Student: The target is a DUF3303 domain-containing protein: MTFYELIWRGEGCGDAADLEEALAFFQELKPKTMDWQAVCADPQYSPTIRRYTSFEAFLDNEDEVETIHPSADLLQRFAPEGPDA

The starting antibody Fv, numbered sequentially along its heavy (HC) and light (LC) chains, is: VH: EVQLVESGGGLVQPGGSLRLSCAASGFTLIFNWMNWVRQAPGKGLEWVGEIISHRGGPTTHYAESVKGRFTISRDDSKNSLYLQMNSLKTEDTAVYYCARLRVKKPLPGLPNIQGSPWGQGTTVTVSS VL: DIVMTQTPLSLSVTPGQPASISCKSSQSLLKSSGRNLLNWVLQKPGQSPQRLIYEASNRDSGVPDRFSGSGSGTDFTLKISRVEAEDVGVYYCMQLSSGITFGQGTKLEIK

Modelled complex:
């Protein structure tokens, strides 16, 4: 089963079963004073998703099969902040 | 500041039970592999086990020497890690450390600021 | 289980001289990405262990540059270019590739 590791500020912060769930999770972490453009431009946040073939692969320190650095537009679509700005 | 503090060590008879605690500060235990490591007097380091929390619940792994007798658990509301030790033997006598041993792969272009903290240790003595 | 074998188990070094510690694993610790899941840990007398080197060759923050790690796959080396009095203690290699296993430790002493 595919496993998604969620990374925020260089630390693991959660996991997800699919990409849409992973993207939506970052909404809980976004500072209220910043839009997604500002967050993605600031390297201290660096929202990142790592995909593994399985949870067991993650546990065994196997390499991820994909690393996703979501764009601000993608995050806005799946983790929107209130009414569209 | 990242810190781990163990407690709960003491003297116990063979066959007895003891519960160790590890309080974490400066980071959350959620989504971090946390480990128990022990060191018998005059001996080297021996891994005891590990725990990680994820959406499917906690996953634990144990060394063969403690499997079935020791249980690692966590309490998210207290940011604390526990080691329940049952059916204790004299060879379980050691200083017990909690530690974050696994380091996540660094992100490109971002400094890896993840530390590998160890606690100060708590002493368990199993003696008649 | 991956077995970690350190040599020597004890090392007595004159201050200012180099030291070298070998660590061998029973299985490769090298991942397809080029990462080696091998750390070096130091336990100074009366202290808790502390990480020195992660992923075979990367010094932890605050670790002096006289410490260096090298190797890949199954063979790894920790070197100290000039041993100082504060370097005394027990050095452990540890693997994180499949479970976690420590080497037996190498006690470094000043003679």
């Amino acid at each position: 089963m595919t496993f998604y590791e969620l990374i925020w500020r260089g630390e693991g912060c959660g996991d997800a079963a699919d990409l849409e769930e992973a993207l939506a999770f970052f909404q809980e972490l976004k500072p209220k004073t910043m839009d997604w453009q500002a967050v993605c431009a600031d390297p201290q946040y660096s929202p990142t998703i790592r995909r593994y073939t399985s949870f067991e692969a993650f546990l065994d320190n196997e390499d991820e099969v994909e690393t996703i650095h979501p764009s601000a537009d993608l995050l806005q679509r799946f983790a929107p902040e209130g009414p569209d700005a | 500041e990242v810190q781990l503090v163990e407690s709960g060590g003491g003297l116990v008879q063979p066959g007895g039970s003891l519960r160790l605690s590890c309080a974490a500060s400066g980071f959350t235990l959620i989504f971090n592999w946390m480990n128990w490591v022990r060191q018998a007097p005059g001996k080297g380091l021996e891994w005891v086990g590990e725990i990680i929390s994820h959406r499917g619940g906690p996953t634990t792994h144990y060394a063969e020497s403690v499997k079935g007798r020791f249980t690692i658990s966590r309490d998210d509301s207290k940011n604390s890690l526990y080691l329940q030790m049952n059916s204790l033997k004299t060879e379980d006598t050691a200083v017990y450390y909690c530690a974050r041993l696994r380091v996540k792969k660094p992100l490109p272009g971002l400094p890896n600021i993840q530390g590998s903290p160890w606690g100060q240790g708590t002493t368990v003595t199993v003696s008649s | 289980d991956i077995v970690m074998t350190q040599t020597p188990l004890s090392l007595s070094v004159t201050p200012g001289q180099p030291a070298s510690i070998s660590c061998k694993s029973s299985q490769s610790l090298l991942k397809s990405s080029g990462r080696n899941l091998l750390n070096w840990v130091l336990q100074k007398p009366g202290q808790s262990p502390q990480r020195l080197i992660y992923e075979a060759s990367n010094r932890d923050s605050g670790v002096p540059d006289r410490f260096s790690g090298s190797g890949s796959g199954t063979d790894f080396t920790l070197k100290i270019s000039r041993v100082e009095a504060e370097d005394v203690g027990v050095y452990y290699c540890m693997q994180l590739s499949s479970g976690i296993t420590f080497g037996q430790g190498t006690k470094l002493e000043i003679k």

Tutor: Every structure and outcome we discuss is a computed prediction, not a measurement.

Student: Quick sanity check on HC F31Y + LC S33D: gain, loss, or wash?

Tutor: A predicted loss, so the start remains the reference, our best design so far. HC F31 lies against target G12 through D15, and LC S33 makes a backbone hydrogen bond to target D63. The variant has no reliable modelled pose. An added hydroxyl may fit poorly, or aspartate may repel D63, but both are guesses.

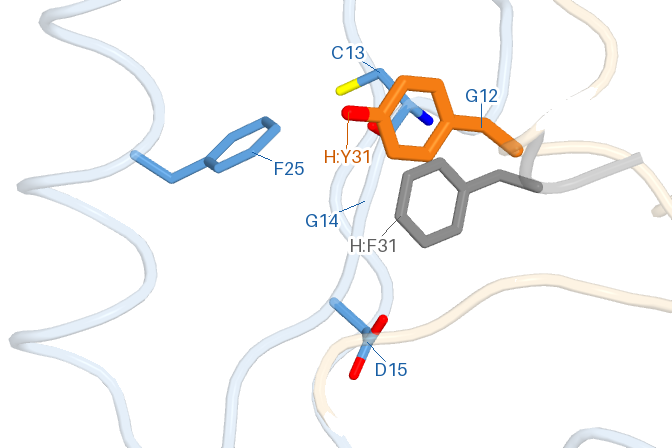
HC F31Y beside target G12 through D15, with the old side chain gray, the new one orange and target residues blue. Dashes in these pictures mark polar contacts in a single prediction; some don't hold up in repeat predictions, and the text doesn't count them.

Student: Would HC R55Y + LC K31R bind less well than the reference?

Tutor: Yes, less well, by prediction. HC R55 forms a salt bridge with target E21, while LC K31 hydrogen-bonds to the backbone of target D60. Tyrosine cannot supply that salt bridge, but the new pose is too uncertain to show what either substitution does.

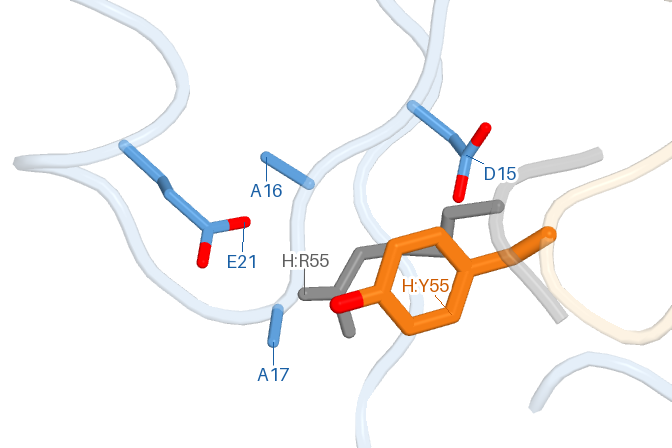
HC R55Y with target D15, A16, A17 and E21.

Student: Is HC W33F likely to harm binding?

Tutor: No, it is predicted to help, and it carries forward. In the first heavy-chain loop, tryptophan rests on target L59, whereas phenylalanine reaches both F58 and L59. The smaller ring may settle more snugly into this hydrophobic patch on a target helix.

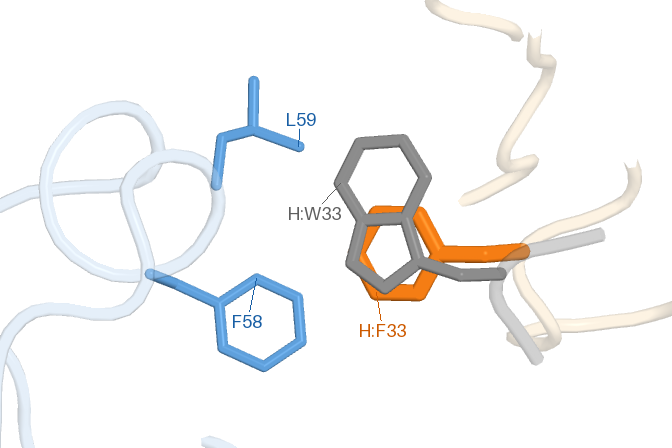
HC W33F with target F58 and L59.

Student: What's LC S33L + LC L96Y likely to do to binding?

Tutor: Enhance it, the prediction says, so both join the reference. LC L33 keeps the backbone hydrogen bond to target D63 and trades serine's additional hydrogen bond for packing. Neighbouring LC S32 gains a backbone bond to D63. LC Y96 retains leucine's backbone bond to target N61. Since the substitutions arrive together, neither can take the credit.

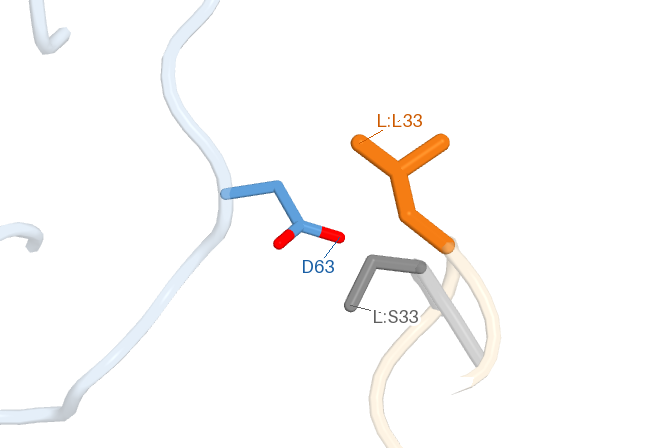
LC S33L with target D63.

Student: Where does HC H54R + LC L33E stand relative to the reference?

Tutor: Behind it in predicted binding. HC R54 keeps histidine's contact with target F55, reaches F3 and forms a salt bridge with D15. However, LC E33 has no stable contact, and LC S32 loses its backbone bond to target D63. Repulsion between glutamate and D63 may outweigh the heavy-chain additions, though this round cannot separate them.

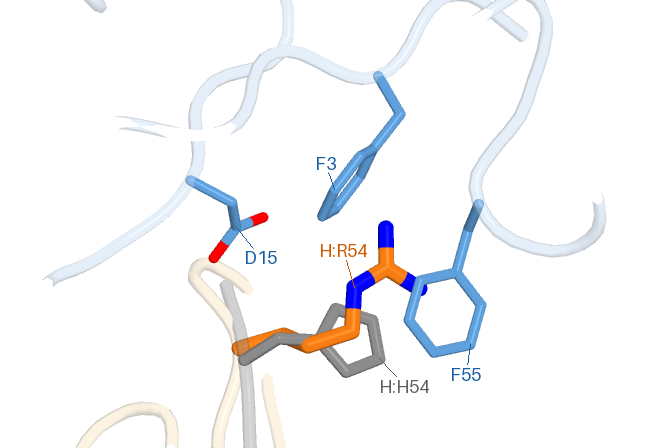
HC H54R with target F3, D15 and F55.

Student: Characterise the binding outcome of HC R55V.

Tutor: Impaired binding, as modelled. This arginine in the second heavy-chain loop lies along target D15, A16 and E21, pairing its charge with E21. Valine keeps only the packing and backbone hydrogen bond at D15. That suggests arginine's reach and positive charge both contribute.

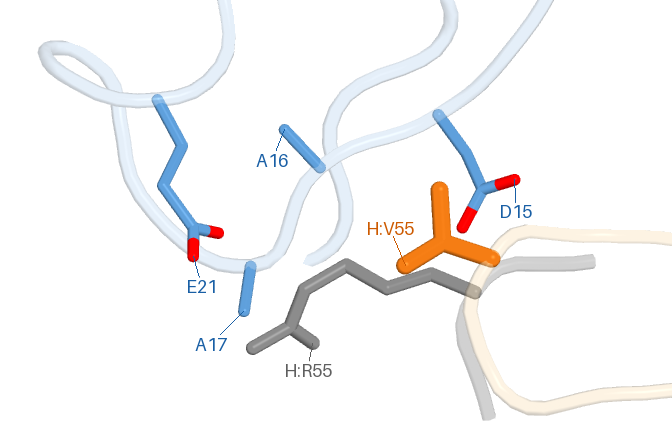
HC R55V with target D15, A16, A17 and E21.

Student: Quick check on HC N32K: gain, loss, or wash?

Tutor: A predicted gain, and it becomes the reference. Asparagine only grazes target E11, while lysine packs against it. Elsewhere, HC T59 picks up target L59, and LC R35 forms a salt bridge with target E64. A longer, positive side chain plausibly suits the acidic E11, although no salt bridge appears between them.

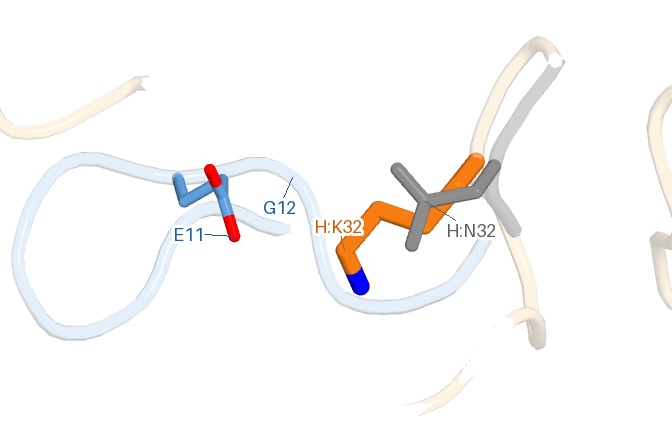
HC N32K with target E11 and G12.

Student: Would HC I52F bind less well than the reference?

Tutor: No, it is expected to bind about as well, so HC I52 stays. Isoleucine touches target F58, and phenylalanine spreads across F55, F58 and L59. HC H54 also gains contact with target D15, but HC T59 leaves target F55 and LC K31 leaves target E62. The larger ring seems to redistribute contacts without a net benefit.

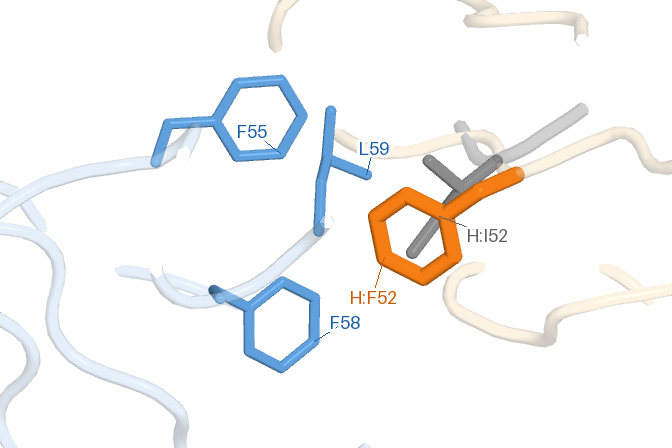
HC I52F with target F55, F58 and L59.

Student: Is HC F31I likely to be harmful?

Tutor: Yes, harm to binding is predicted. Phenylalanine sits among target F3, E5, F58 and the strand from G12 to D15. Isoleucine keeps most of these but loses E5, and LC K31 loses target E62. A flat ring probably covers this glycine-rich strand better than a branched side chain, since glycine leaves the backbone exposed.

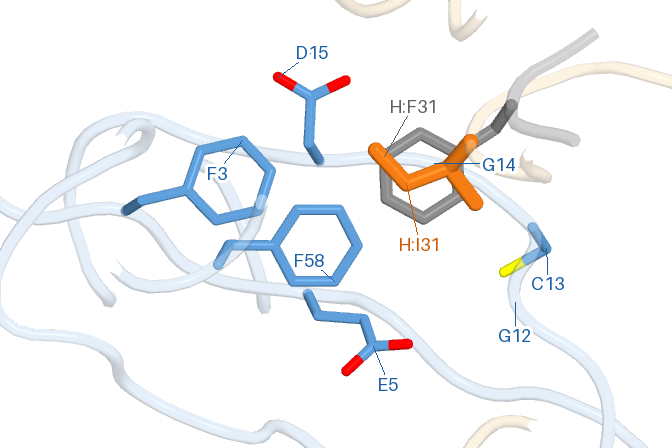
HC F31I with target F3, E5, G12 through D15, and F58.

Student: What's LC K31Y + LC L33S likely to do?

Tutor: Enhance predicted binding, and both carry forward. LC K31 contacts target D60 and E62, whereas tyrosine rests on N61. Back as serine, LC position 33 keeps its backbone bond to target D63 but stops packing on D63 and E64.

Elsewhere, HC K104 gains a hydrogen bond to the backbone of target F58, and HC K105 gains packing on target R50 and a salt bridge with D63. HC I52, HC T59 and LC S32 give up some contact. The benefit may lie in this wider rearrangement, and cannot be assigned to either substitution.

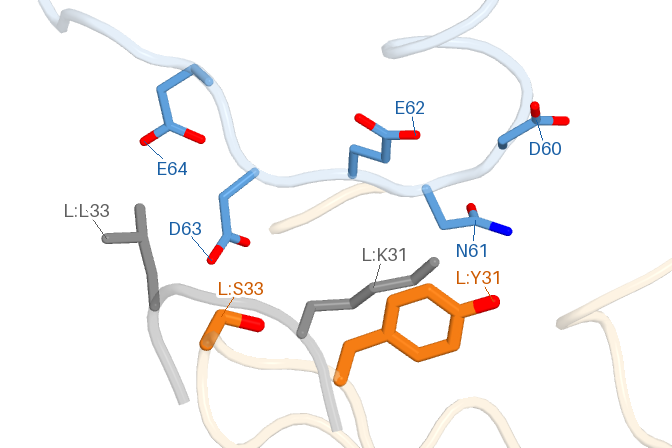
LC K31Y + LC L33S with target D60 through E64.

Student: Where does HC K105E stand against the reference?

Tutor: Behind it, by prediction. This lysine in the third heavy-chain loop packs against target R50 and forms salt bridges with D63 and E64. Glutamate retains only the backbone hydrogen bond to R50. HC K104 shifts from target F58 and N61 to a salt bridge with E64, which apparently cannot offset reversing a charge beside an acidic loop.

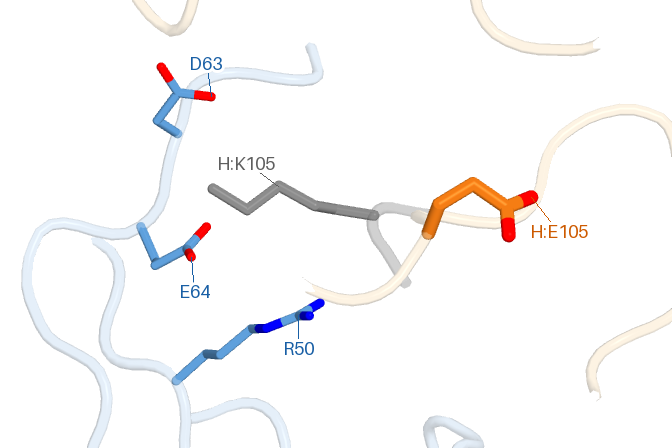
HC K105E with target R50, D63 and E64.

Student: Characterise the outcome of HC F31N.

Tutor: Severely impaired binding, as modelled. Asparagine hydrogen-bonds to the backbone of target G14 and still touches G14 and D15, but the ring's contacts with F3, E5, G12, C13 and F58 disappear. Isoleucine preserves more of that packing and costs less, so broad nonpolar coverage seems to matter more here than a new hydrogen bond.

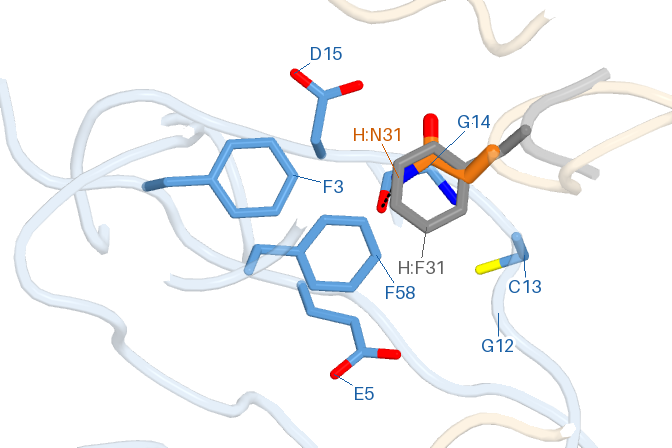
HC F31N with target F3, E5, G12 through D15, and F58.

Student: And HC K105Y: gain, loss, or wash?

Tutor: A large predicted loss. Tyrosine still lies against target R50, but loses the backbone bond to it and the salt bridges with D63 and E64. Hydrogen bonds from HC K32 to target G12 and from HC K104 to target N61 also vanish. Glutamate keeps the R50 backbone bond and suffers less, so the bulky ring may disturb the loop as well as removing its charge.

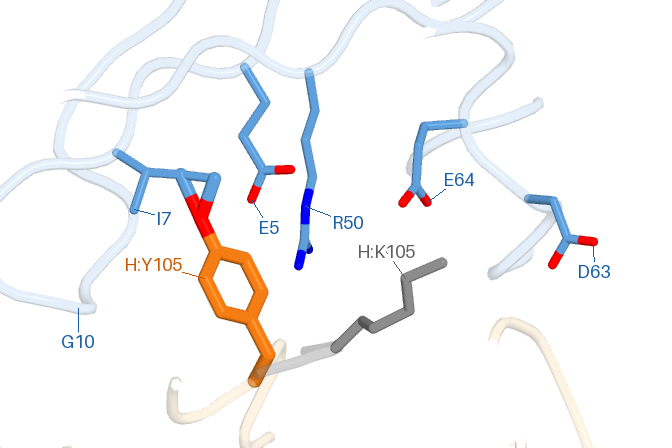
HC K105Y with target E5, I7, G10, R50, D63 and E64.

Student: Would HC I113A bind less well than the reference?

Tutor: No, about as well in the prediction, and the reference keeps isoleucine. HC I113 touches target G10 and E11, while alanine reaches only G10. Its packing on E11 looks dispensable, perhaps because HC K32, HC R100 and HC Q114 also engage that residue.

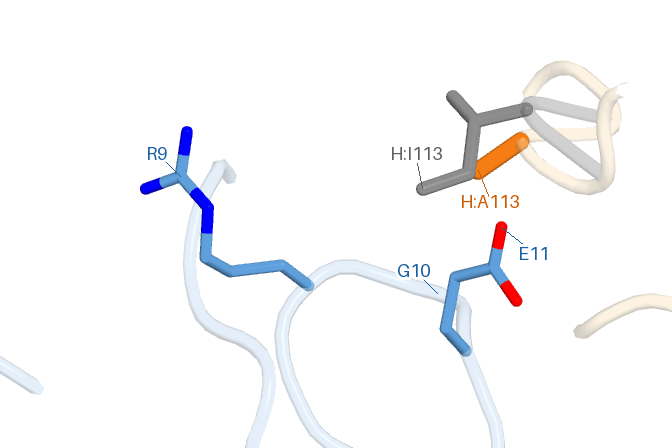
HC I113A with target R9, G10 and E11.

Student: Where does HC H54G + LC S32K stand?

Tutor: Far behind the reference in predicted binding. Glycine loses histidine's packing on target F55 and only brushes D15. Lysine scarcely meets target D63, where serine makes a hydrogen bond. HC T59 also leaves target F55, and HC K104 loses its bond to target N61. Either substitution could be responsible, but a positive charge near an acid evidently does not guarantee a salt bridge.

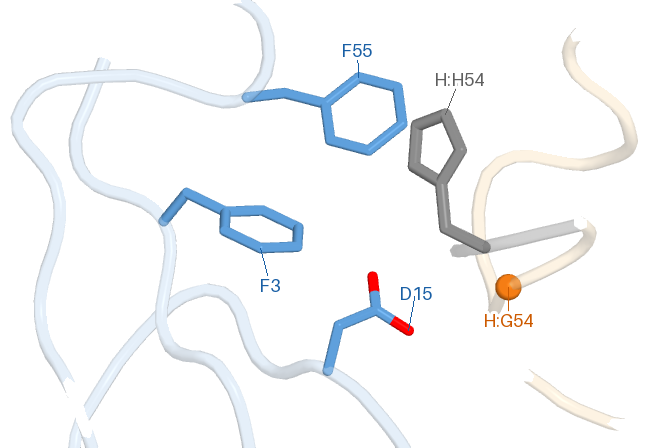
HC H54G with target F3, D15 and F55.

Student: Characterise the binding outcome of HC K32N.

Tutor: Impaired binding is predicted, so lysine stays. It packs against target E11 and hydrogen-bonds to the backbone of G12, while asparagine holds no lasting contact. HC K104 takes over the G12 bond but gives up target F58 and N61. HC K32 may therefore help both directly and by leaving HC K104 free for other contacts.

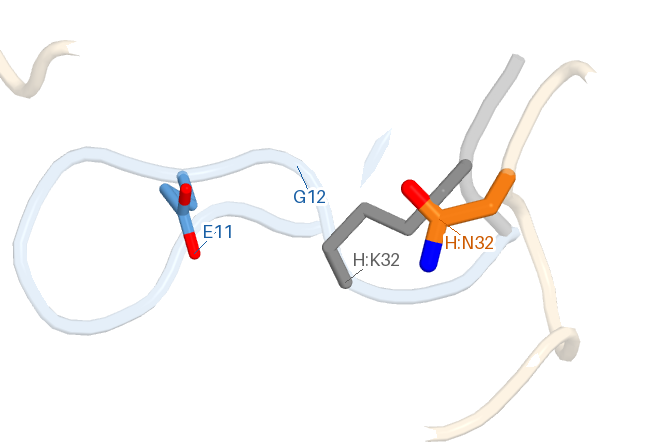
HC K32N with target E11 and G12.

Student: Which design is best overall?

Tutor: The reference set in round ten, carrying HC N32K + HC W33F + LC K31Y + LC L96Y, with LC position 33 back at serine. It is predicted to bind far better than the start, and its interface is modelled with confidence.

Its sequence is: VH: EVQLVESGGGLVQPGGSLRLSCAASGFTLIFKFMNWVRQAPGKGLEWVGEIISHRGGPTTHYAESVKGRFTISRDDSKNSLYLQMNSLKTEDTAVYYCARLRVKKPLPGLPNIQGSPWGQGTTVTVSS VL: DIVMTQTPLSLSVTPGQPASISCKSSQSLLYSSGRNLLNWVLQKPGQSPQRLIYEASNRDSGVPDRFSGSGSGTDFTLKISRVEAEDVGVYYCMQYSSGITFGQGTKLEIK

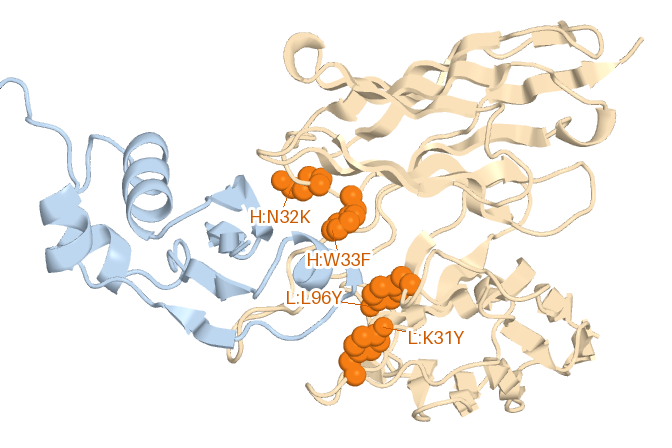
The whole final complex, with the target pale blue, the binder pale orange and side chains that differ from the start as orange spheres.

Student: So what does this target want from a binder?

Tutor: The predictions favor aromatic packing flanked by well-placed positive charges. Phenylalanine suits HC position 31, over the target's G12 to D15 strand, and HC position 33, against target F58 and L59. Long, basic side chains suit its acidic surfaces: HC K32 at E11, HC R55 at E21, and HC K105 at D63 and E64.

Along the target's N61 to D63 loop, they favor LC Y31, LC S32, LC S33 and LC Y96, with HC H54 over at target F55, although that evidence comes only from paired substitutions. HC positions 52 and 113 tolerate the changes tried.

They disfavor a branched or small polar residue at HC position 31, shortening HC K32 or HC R55, and an acidic or bulky aromatic residue at HC position 105. More tentatively, they argue against an acid at LC position 33, next to target D63.